The binder covers a surface of β-strands and adjoining loops on the DUF5640 domain-containing protein from Idiomarinaceae, where nonpolar side chains lie among polar and charged ones. It is a 92-residue minibinder that faces this surface with helices 1 and 3.

Target sequence: MKSYNYLLMAAVSLFGLSACSDGPGELEGKWQIDNAIFKSTVIYRDGEEETMGIISPVSYRHEGNDVYVTYESGLMEGHTIRYTQVNTDEFQFEGGTLKRIE

Starting binder: SYVSRFVIVANAFLTQLMRDVDDIVENGGSDARIRATDSGLVSAQGDVQAVFDMVERELEAAGSSEKLEAWLKVLRKFLKAIRETLFRLRNH

The two are predicted to dock like this:
Amino acid sequence: MKSYNYLLMAAVSLFGLSACSDGPGELEGKWQIDNAIFKSTVIYRDGEEETMGIISPVSYRHEGNDVYVTYESGLMEGHTIRYTQVNTDEFQFEGGTLKRIE
Amino acid sequence: SYVSRFVIVANAFLTQLMRDVDDIVENGGSDARIRATDSGLVSAQGDVQAVFDMVERELEAAGSSEKLEAWLKVLRKFLKAIRETLFRLRNH
Repeated sequence: MKSYNYLLMAAVSLFGLSACSDGPGELEGKWQIDNAIFKSTVIYRDGEEETMGIISPVSYRHEGNDVYVTYESGLMEGHTIRYTQVNTDEFQFEGGTLKRIE
Repeated sequence: SYVSRFVIVANAFLTQLMRDVDDIVENGGSDARIRATDSGLVSAQGDVQAVFDMVERELEAAGSSEKLEAWLKVLRKFLKAIRETLFRLRNH
């Protein structure tokens, strides 16, 4: 029964990763998106992104100074944005900057 | 590339327009609200199409890019959602 070996491998991996339900970490809070056209804000919370009053479920993965935000539903489901922390109040991403408001 | 910041904002804007159409289809709406919602969807369609065309040109210049292809996939979903939402609004 070769298929059952995958369940054991998954169980071992899950124990090794069971504590890795990541929150937003340093990305938590209210941020201004540096957009030349208009000023927009984005809020990151545990499991959520809020933009213009619209809440989207997201997940977070941390690697060094990078936070990867993946959309879990909606039109952007499966899409990931990488934010790189520059300092406590600033993240950079492709095409812009988040500057902390709160 | 400015695509990422466009997509974050556009996603929220389209989500709101889709909610407005859901409300109009279900509960009715004034002529003014229907015209404004229709106009917003047409404007969004033009903006998304322009960004889509720009990303396509960038992909052609790059030859191959998984990142640009992923953006086109998202933008294609936006265009489809706009077309379907306009159809629902105009035929309610």

All structures and effects on binding described here are computed rather than measured. Each round modifies the best design so far and is compared with it.

## Round 1: Positions 5 and 13

What does R5A+F13E do in helix 1? It brings a large predicted gain, and both substitutions carry forward. Binder R5 lies against target N35 and F93 and hydrogen-bonds to the G95 backbone, whereas A5 nestles against F38, F93 and G95. Position 13 only grazes target M52 either way, and binder Y2 gains contact with target I37. Alanine may let the helix seat more snugly, but neither substitution is tested alone.

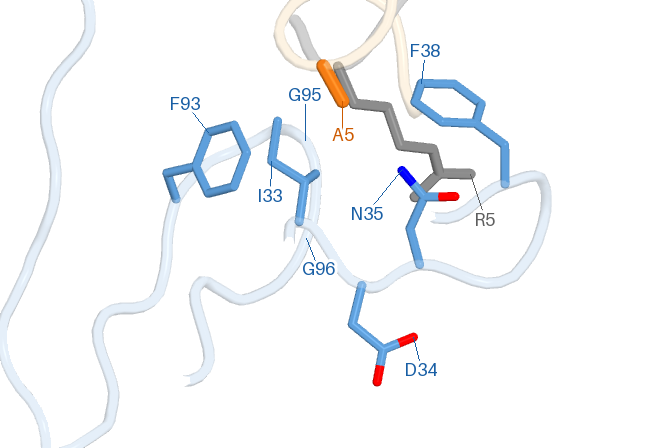
R5A near target N35, F38, F93 and G95, with the old side chain gray, the new one orange and target residues blue. Only one of the repeated predictions is pictured each time, with dashes for its possible hydrogen bonds; only those that persist from model to model count as bonds in the text.

## Round 2: Position 19

Does R19K, which retains a positive charge in helix 1, matter? Predicted affinity is essentially unchanged, and R19 stays. Arginine skims target I54 and I55, and lysine just I54, suggesting a peripheral position.

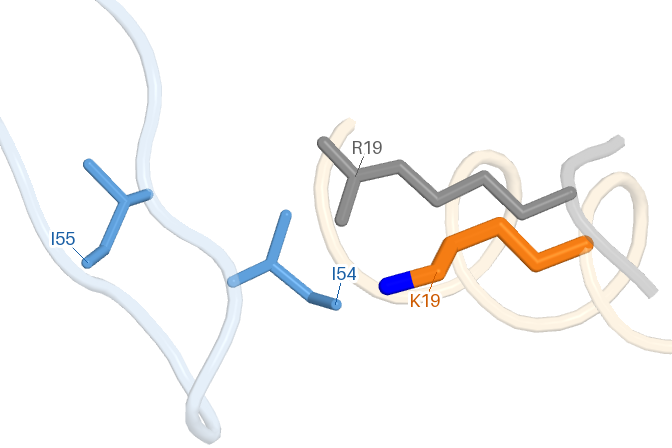
R19K beside target I54 and I55.

## Round 3: Positions 8 and 67

How does I8N+K67R fare? The predicted loss is large, and the pair is dropped. Beforehand, I8 in helix 1 rests on target I33 and I81, while K67 in helix 3 meets target E94. The variant cannot be placed reliably, so its contacts are unknown. Polar asparagine would plausibly suit those isoleucines poorly, though K67R may contribute.

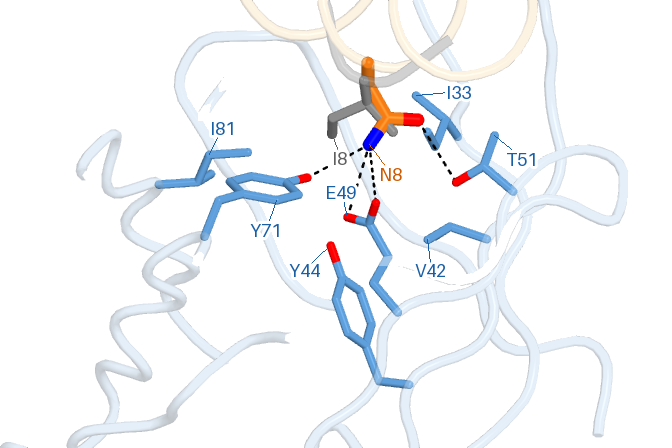
I8N among target I33, T51 and I81.

## Round 4: Positions 11 and 74

What follows from N11Y+V74S? Predicted affinity decreases sharply, so neither is kept. N11 in helix 1 originally touches target M76, and V74 in helix 3 touches target H79. With no trustworthy model of the new complex, crowding by tyrosine and lost nonpolar contact with serine are only possibilities.

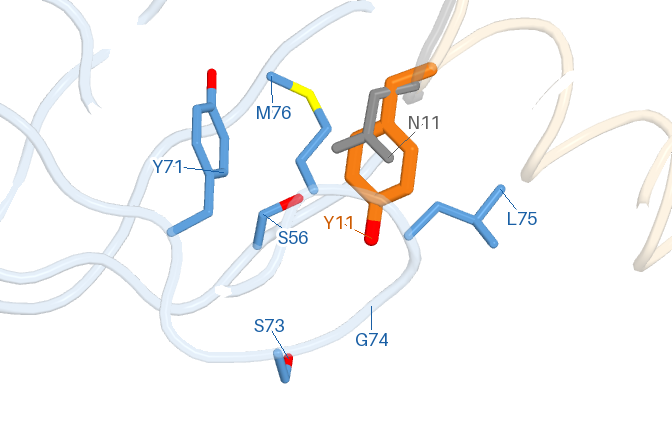
N11Y near target S56, Y71 and M76.

## Round 5: Position 2

What happens with Y2I at the start of helix 1? Predicted affinity holds about level, and Y2 remains. Tyrosine contacts target I37 and F38 in this comparison, while isoleucine keeps only I37. An aromatic ring appears dispensable here.

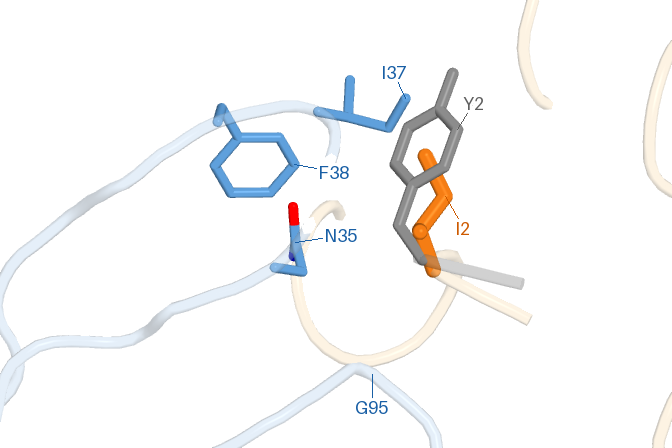
Y2I beside target I37 and F38.

## Round 6: Positions 14 and 18

How does the design respond to L14I+M18R in helix 1? Predicted affinity increases, and both substitutions join the best design so far. Binder L14 sits against target L75, which I14 only brushes in this comparison. Position 18 hardly reaches that leucine before or after. These contacts do not explain the gain, and the credit cannot be divided.

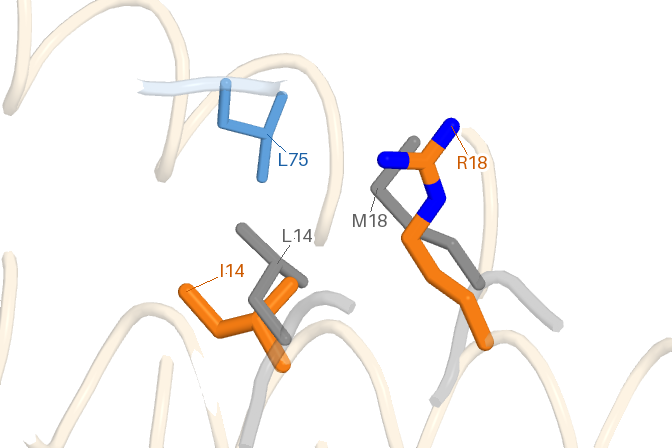
L14I and M18R near target L75.

## Round 7: Position 7

What comes of V7L in helix 1? The result is a predicted gain, and L7 carries forward. Valine contacts target M76, while leucine reaches both M76 and H79. Elsewhere, binder S4 and W71 gain contact with target E94, and S4 loses a hydrogen bond to the target G95 backbone. The longer nonpolar side chain probably fills the space beside the methionine and histidine more fully.

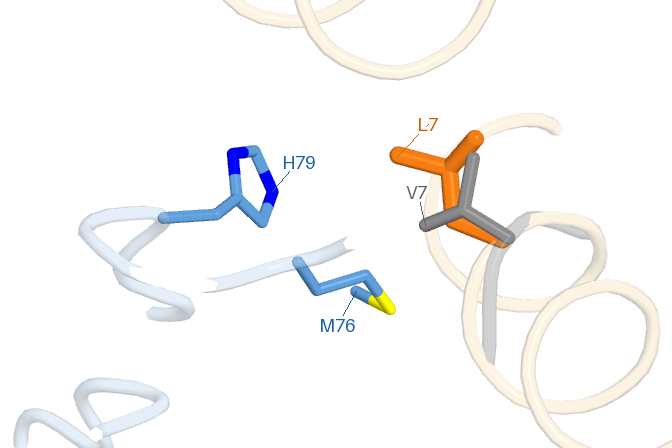
V7L with target M76 and H79.

## Round 8: Positions 4 and 15

Where does S4F+T15V, in helix 1, leave the design? It suffers a large predicted loss, and the pair is discarded. Binder S4 lies against target F93 and E94, whereas F4 meets I81 and F93. Position 15 touches target I54 either way. The rigid ring may be too bulky, or the threonine hydroxyl may matter, but this round cannot separate them.

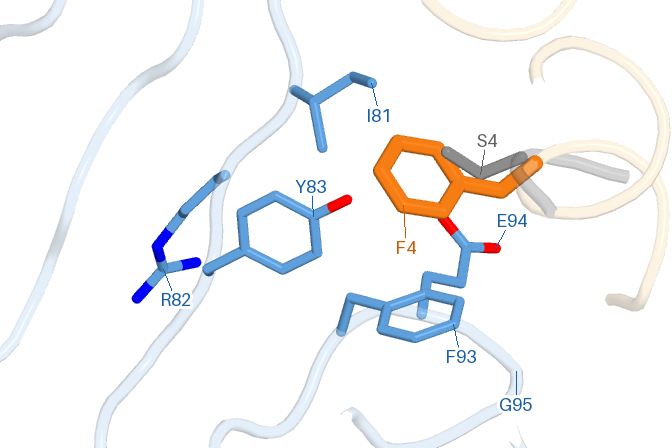
S4F near target I81, F93 and E94.

## Round 9: Positions 11 and 77

What is the effect of N11M+K77W? Predicted affinity decreases steeply, and neither carries forward. Binder M11 keeps asparagine's contact with target M76 and adds target Y71. Position 77 in helix 3 only skirts target L75 and E77 in both versions. Binder V74 gains target M76, but binder L7 and A81 lose target H79 and L75, respectively. The larger side chains may shift the helices unfavorably, though the responsible substitution is unknown.

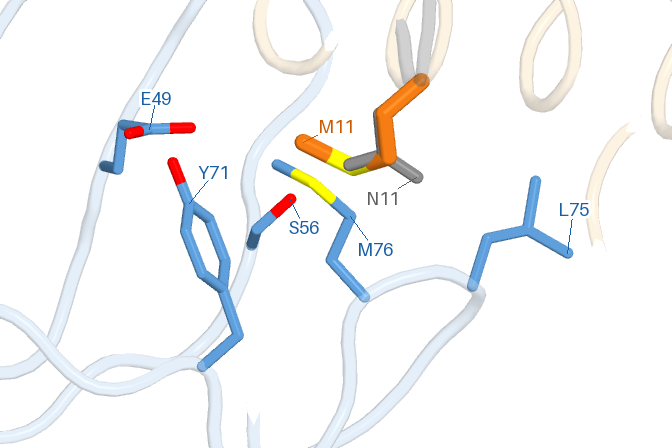
N11M near target Y71, L75 and M76.

## Round 10: Positions 13 and 71

Does E13S+W71F shift the balance? There is no appreciable predicted change, so neither is adopted. Position 13 still grazes target M52. In helix 3, F71 retains tryptophan's contact with target E94 and adds H79. Binder S1 and S4 gain hydrogen bonds to target E94 while binder K67 loses its salt bridge to it, changes that may offset each other.

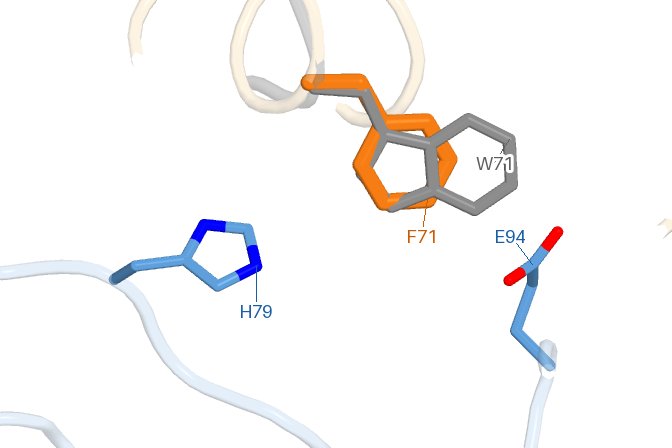
W71F beside target H79 and E94.

## Round 11: Positions 18 and 78

What about R18I+F78M? Predicted affinity stays similar, and the pair is set aside. Position 18 loses its faint contact with target L75. In helix 3, F78 covers target L75 and M76, but M78 covers only M76. Binder A81 also loses target L75, while binder K77 settles against that leucine and hydrogen-bonds to its backbone. This may compensate, along with a new hydrogen bond from binder N11 to target S56.

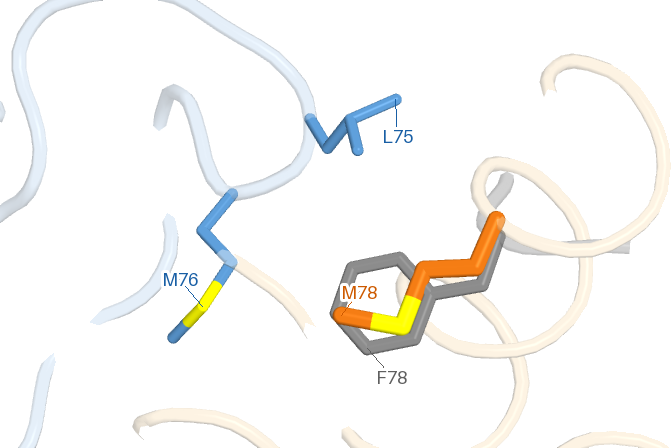
F78M with target L75 and M76.

## Round 12: Positions 6 and 13

How does F6W+E13D in helix 1 compare? It is roughly neutral for predicted affinity and is not kept. Either ring rests on target F38, and either acid scarcely reaches target M52. Binder R19 gains target I54 as binder L7 loses target H79. The larger ring finds no additional partner.

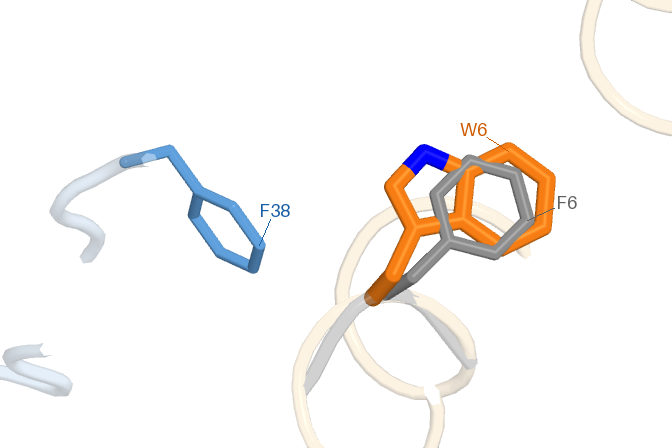
F6W beside target F38.

## Round 13: Position 4

What does S4I do alone? Predicted affinity hardly moves, and S4 stays. Isoleucine keeps target F93 and trades E94 for I81, while binder A5 loses target G95. Phenylalanine made the same trade in round 8, so that loss more likely reflects the ring's shape, T15V or both than the removal of serine.

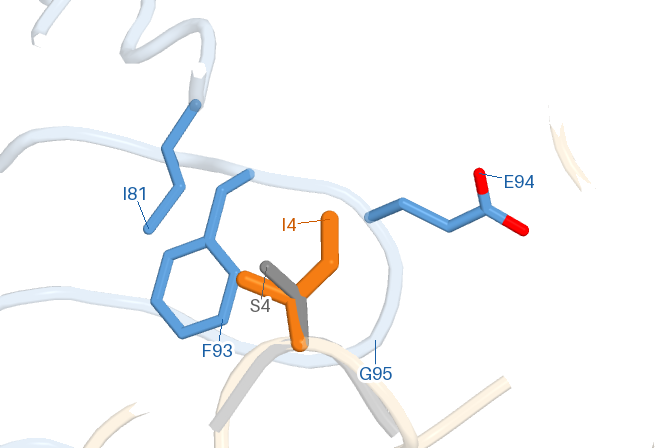
S4I near target I81, F93 and E94.

## Round 14: Position 67

Does K67H make a difference? The prediction is about even, so K67 remains. Lysine forms a salt bridge with target E94, whereas histidine has no lasting target contact. Binder S4 gains hydrogen bonds to that glutamate, suggesting that the bridge is either minor or replaceable.

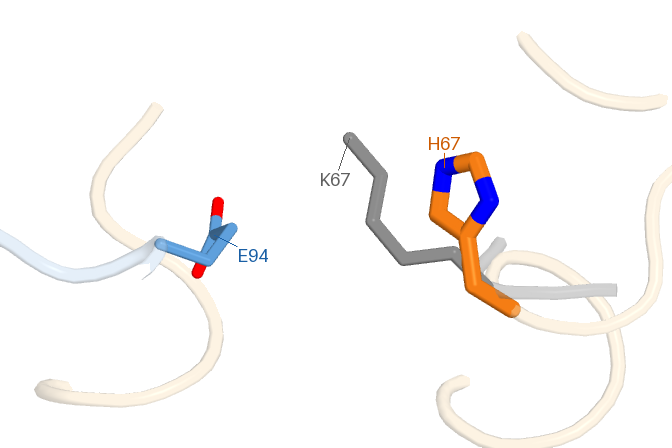
K67H near target E94.

## Round 15: Positions 2 and 5

What results from Y2Q+A5L? It gives a predicted loss, and both are dropped. Binder Y2 rests on target I37, but Q2 only brushes N35, I37 and G95. Binder A5 meets target F38, F93 and G95, whereas L5 meets I33, N35 and F38. Binder F6 and I8 lose target F38 and I33, respectively. Leucine may displace the helix, consistent with round 1, although Y2Q could share the blame.

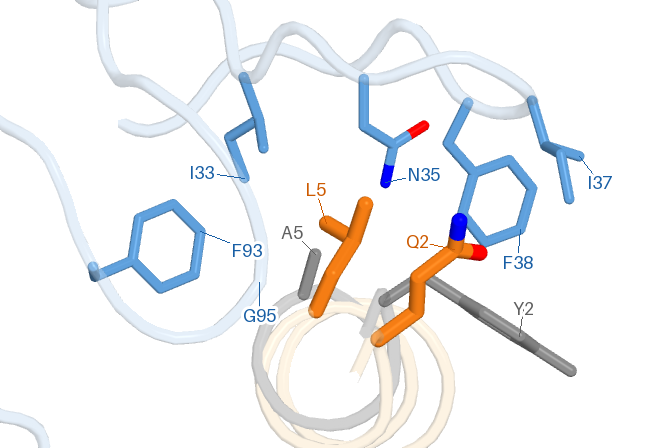
A5L and Y2Q among target I33, N35, I37, F38 and F93.

## Round 16: Position 6

What does the added hydroxyl of F6Y do? Predicted affinity is much the same, and F6 is retained. Both rings lie against target F38, which seems to accept any of the aromatic partners tried.

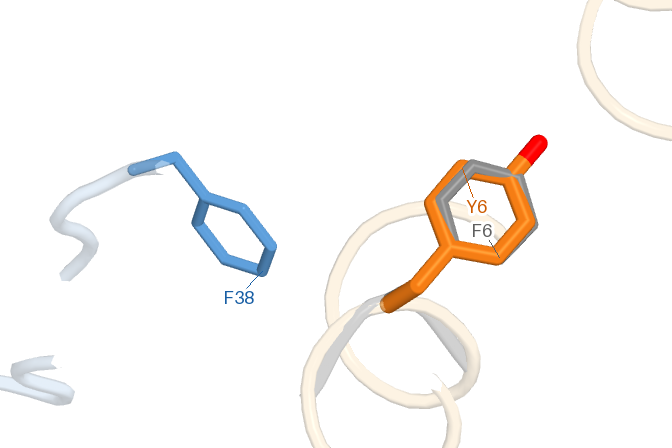
F6Y beside target F38.

## Round 17: Positions 2 and 71

How do the aromatic exchanges Y2F+W71Y turn out? They yield no clear predicted gain or loss and are not adopted. Position 2 keeps target I37, while binder position 71 moves from target E94 to H79. Both sites appear to tolerate different rings.

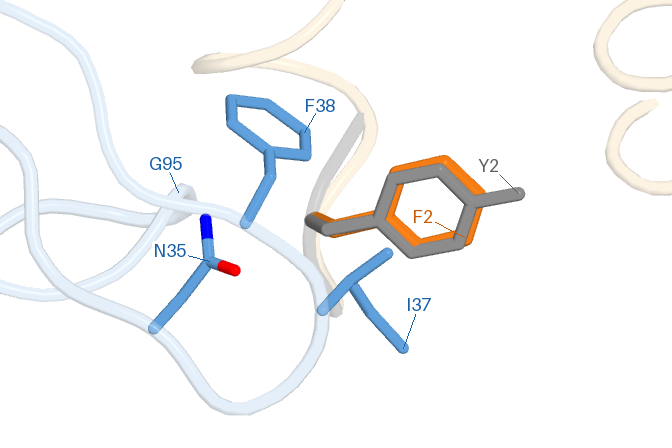
Y2F near target I37 and F38.

## What this target wants

The best design overall comes from round 7. It carries R5A+V7L+F13E+L14I+M18R, with a large predicted gain over the start and a confidently modelled interface.

Final binder: SYVSAFLIVANAEITQLRRDVDDIVENGGSDARIRATDSGLVSAQGDVQAVFDMVERELEAAGSSEKLEAWLKVLRKFLKAIRETLFRLRNH

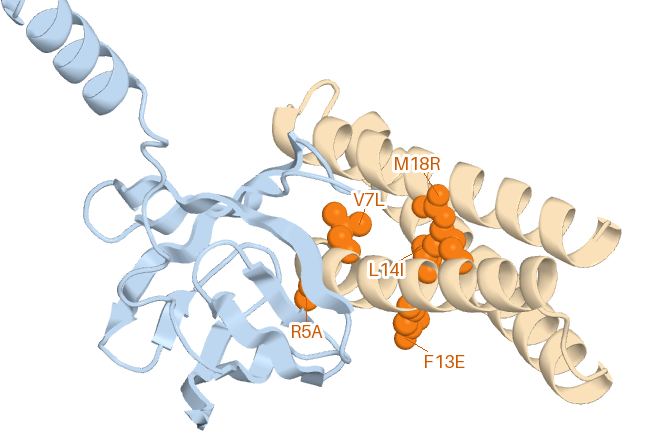
The final complex, with the target pale blue, the binder pale orange and side chains that differ from the start as orange spheres.

The predictions favor a largely nonpolar face on helix 1. Binder A5, F6 and V9 gather around target F38, binder I8 meets target I33, T51 and I81, and binder A12, T15 and Q16 cover target I54. From helix 3, V74 meets target H79, while F78 and A81 lie over target L75.

The clearest preference is for leucine over valine at binder position 7, reaching target M76 and H79. Paired substitutions suggest, less firmly, a small residue at 5, a hydrophobic one at 8, and keeping N11, T15 and V74. I14 and R18 are favored together, for unclear reasons. Binder positions 6 and 71 accept various aromatics, 2 accepts aromatics or isoleucine, and 13, 19 and 67 show some latitude.

The predictions caution against bulk at binder positions 5 and 11, a polar residue at 8 and phenylalanine at 4, though each of these was tested only alongside another substitution.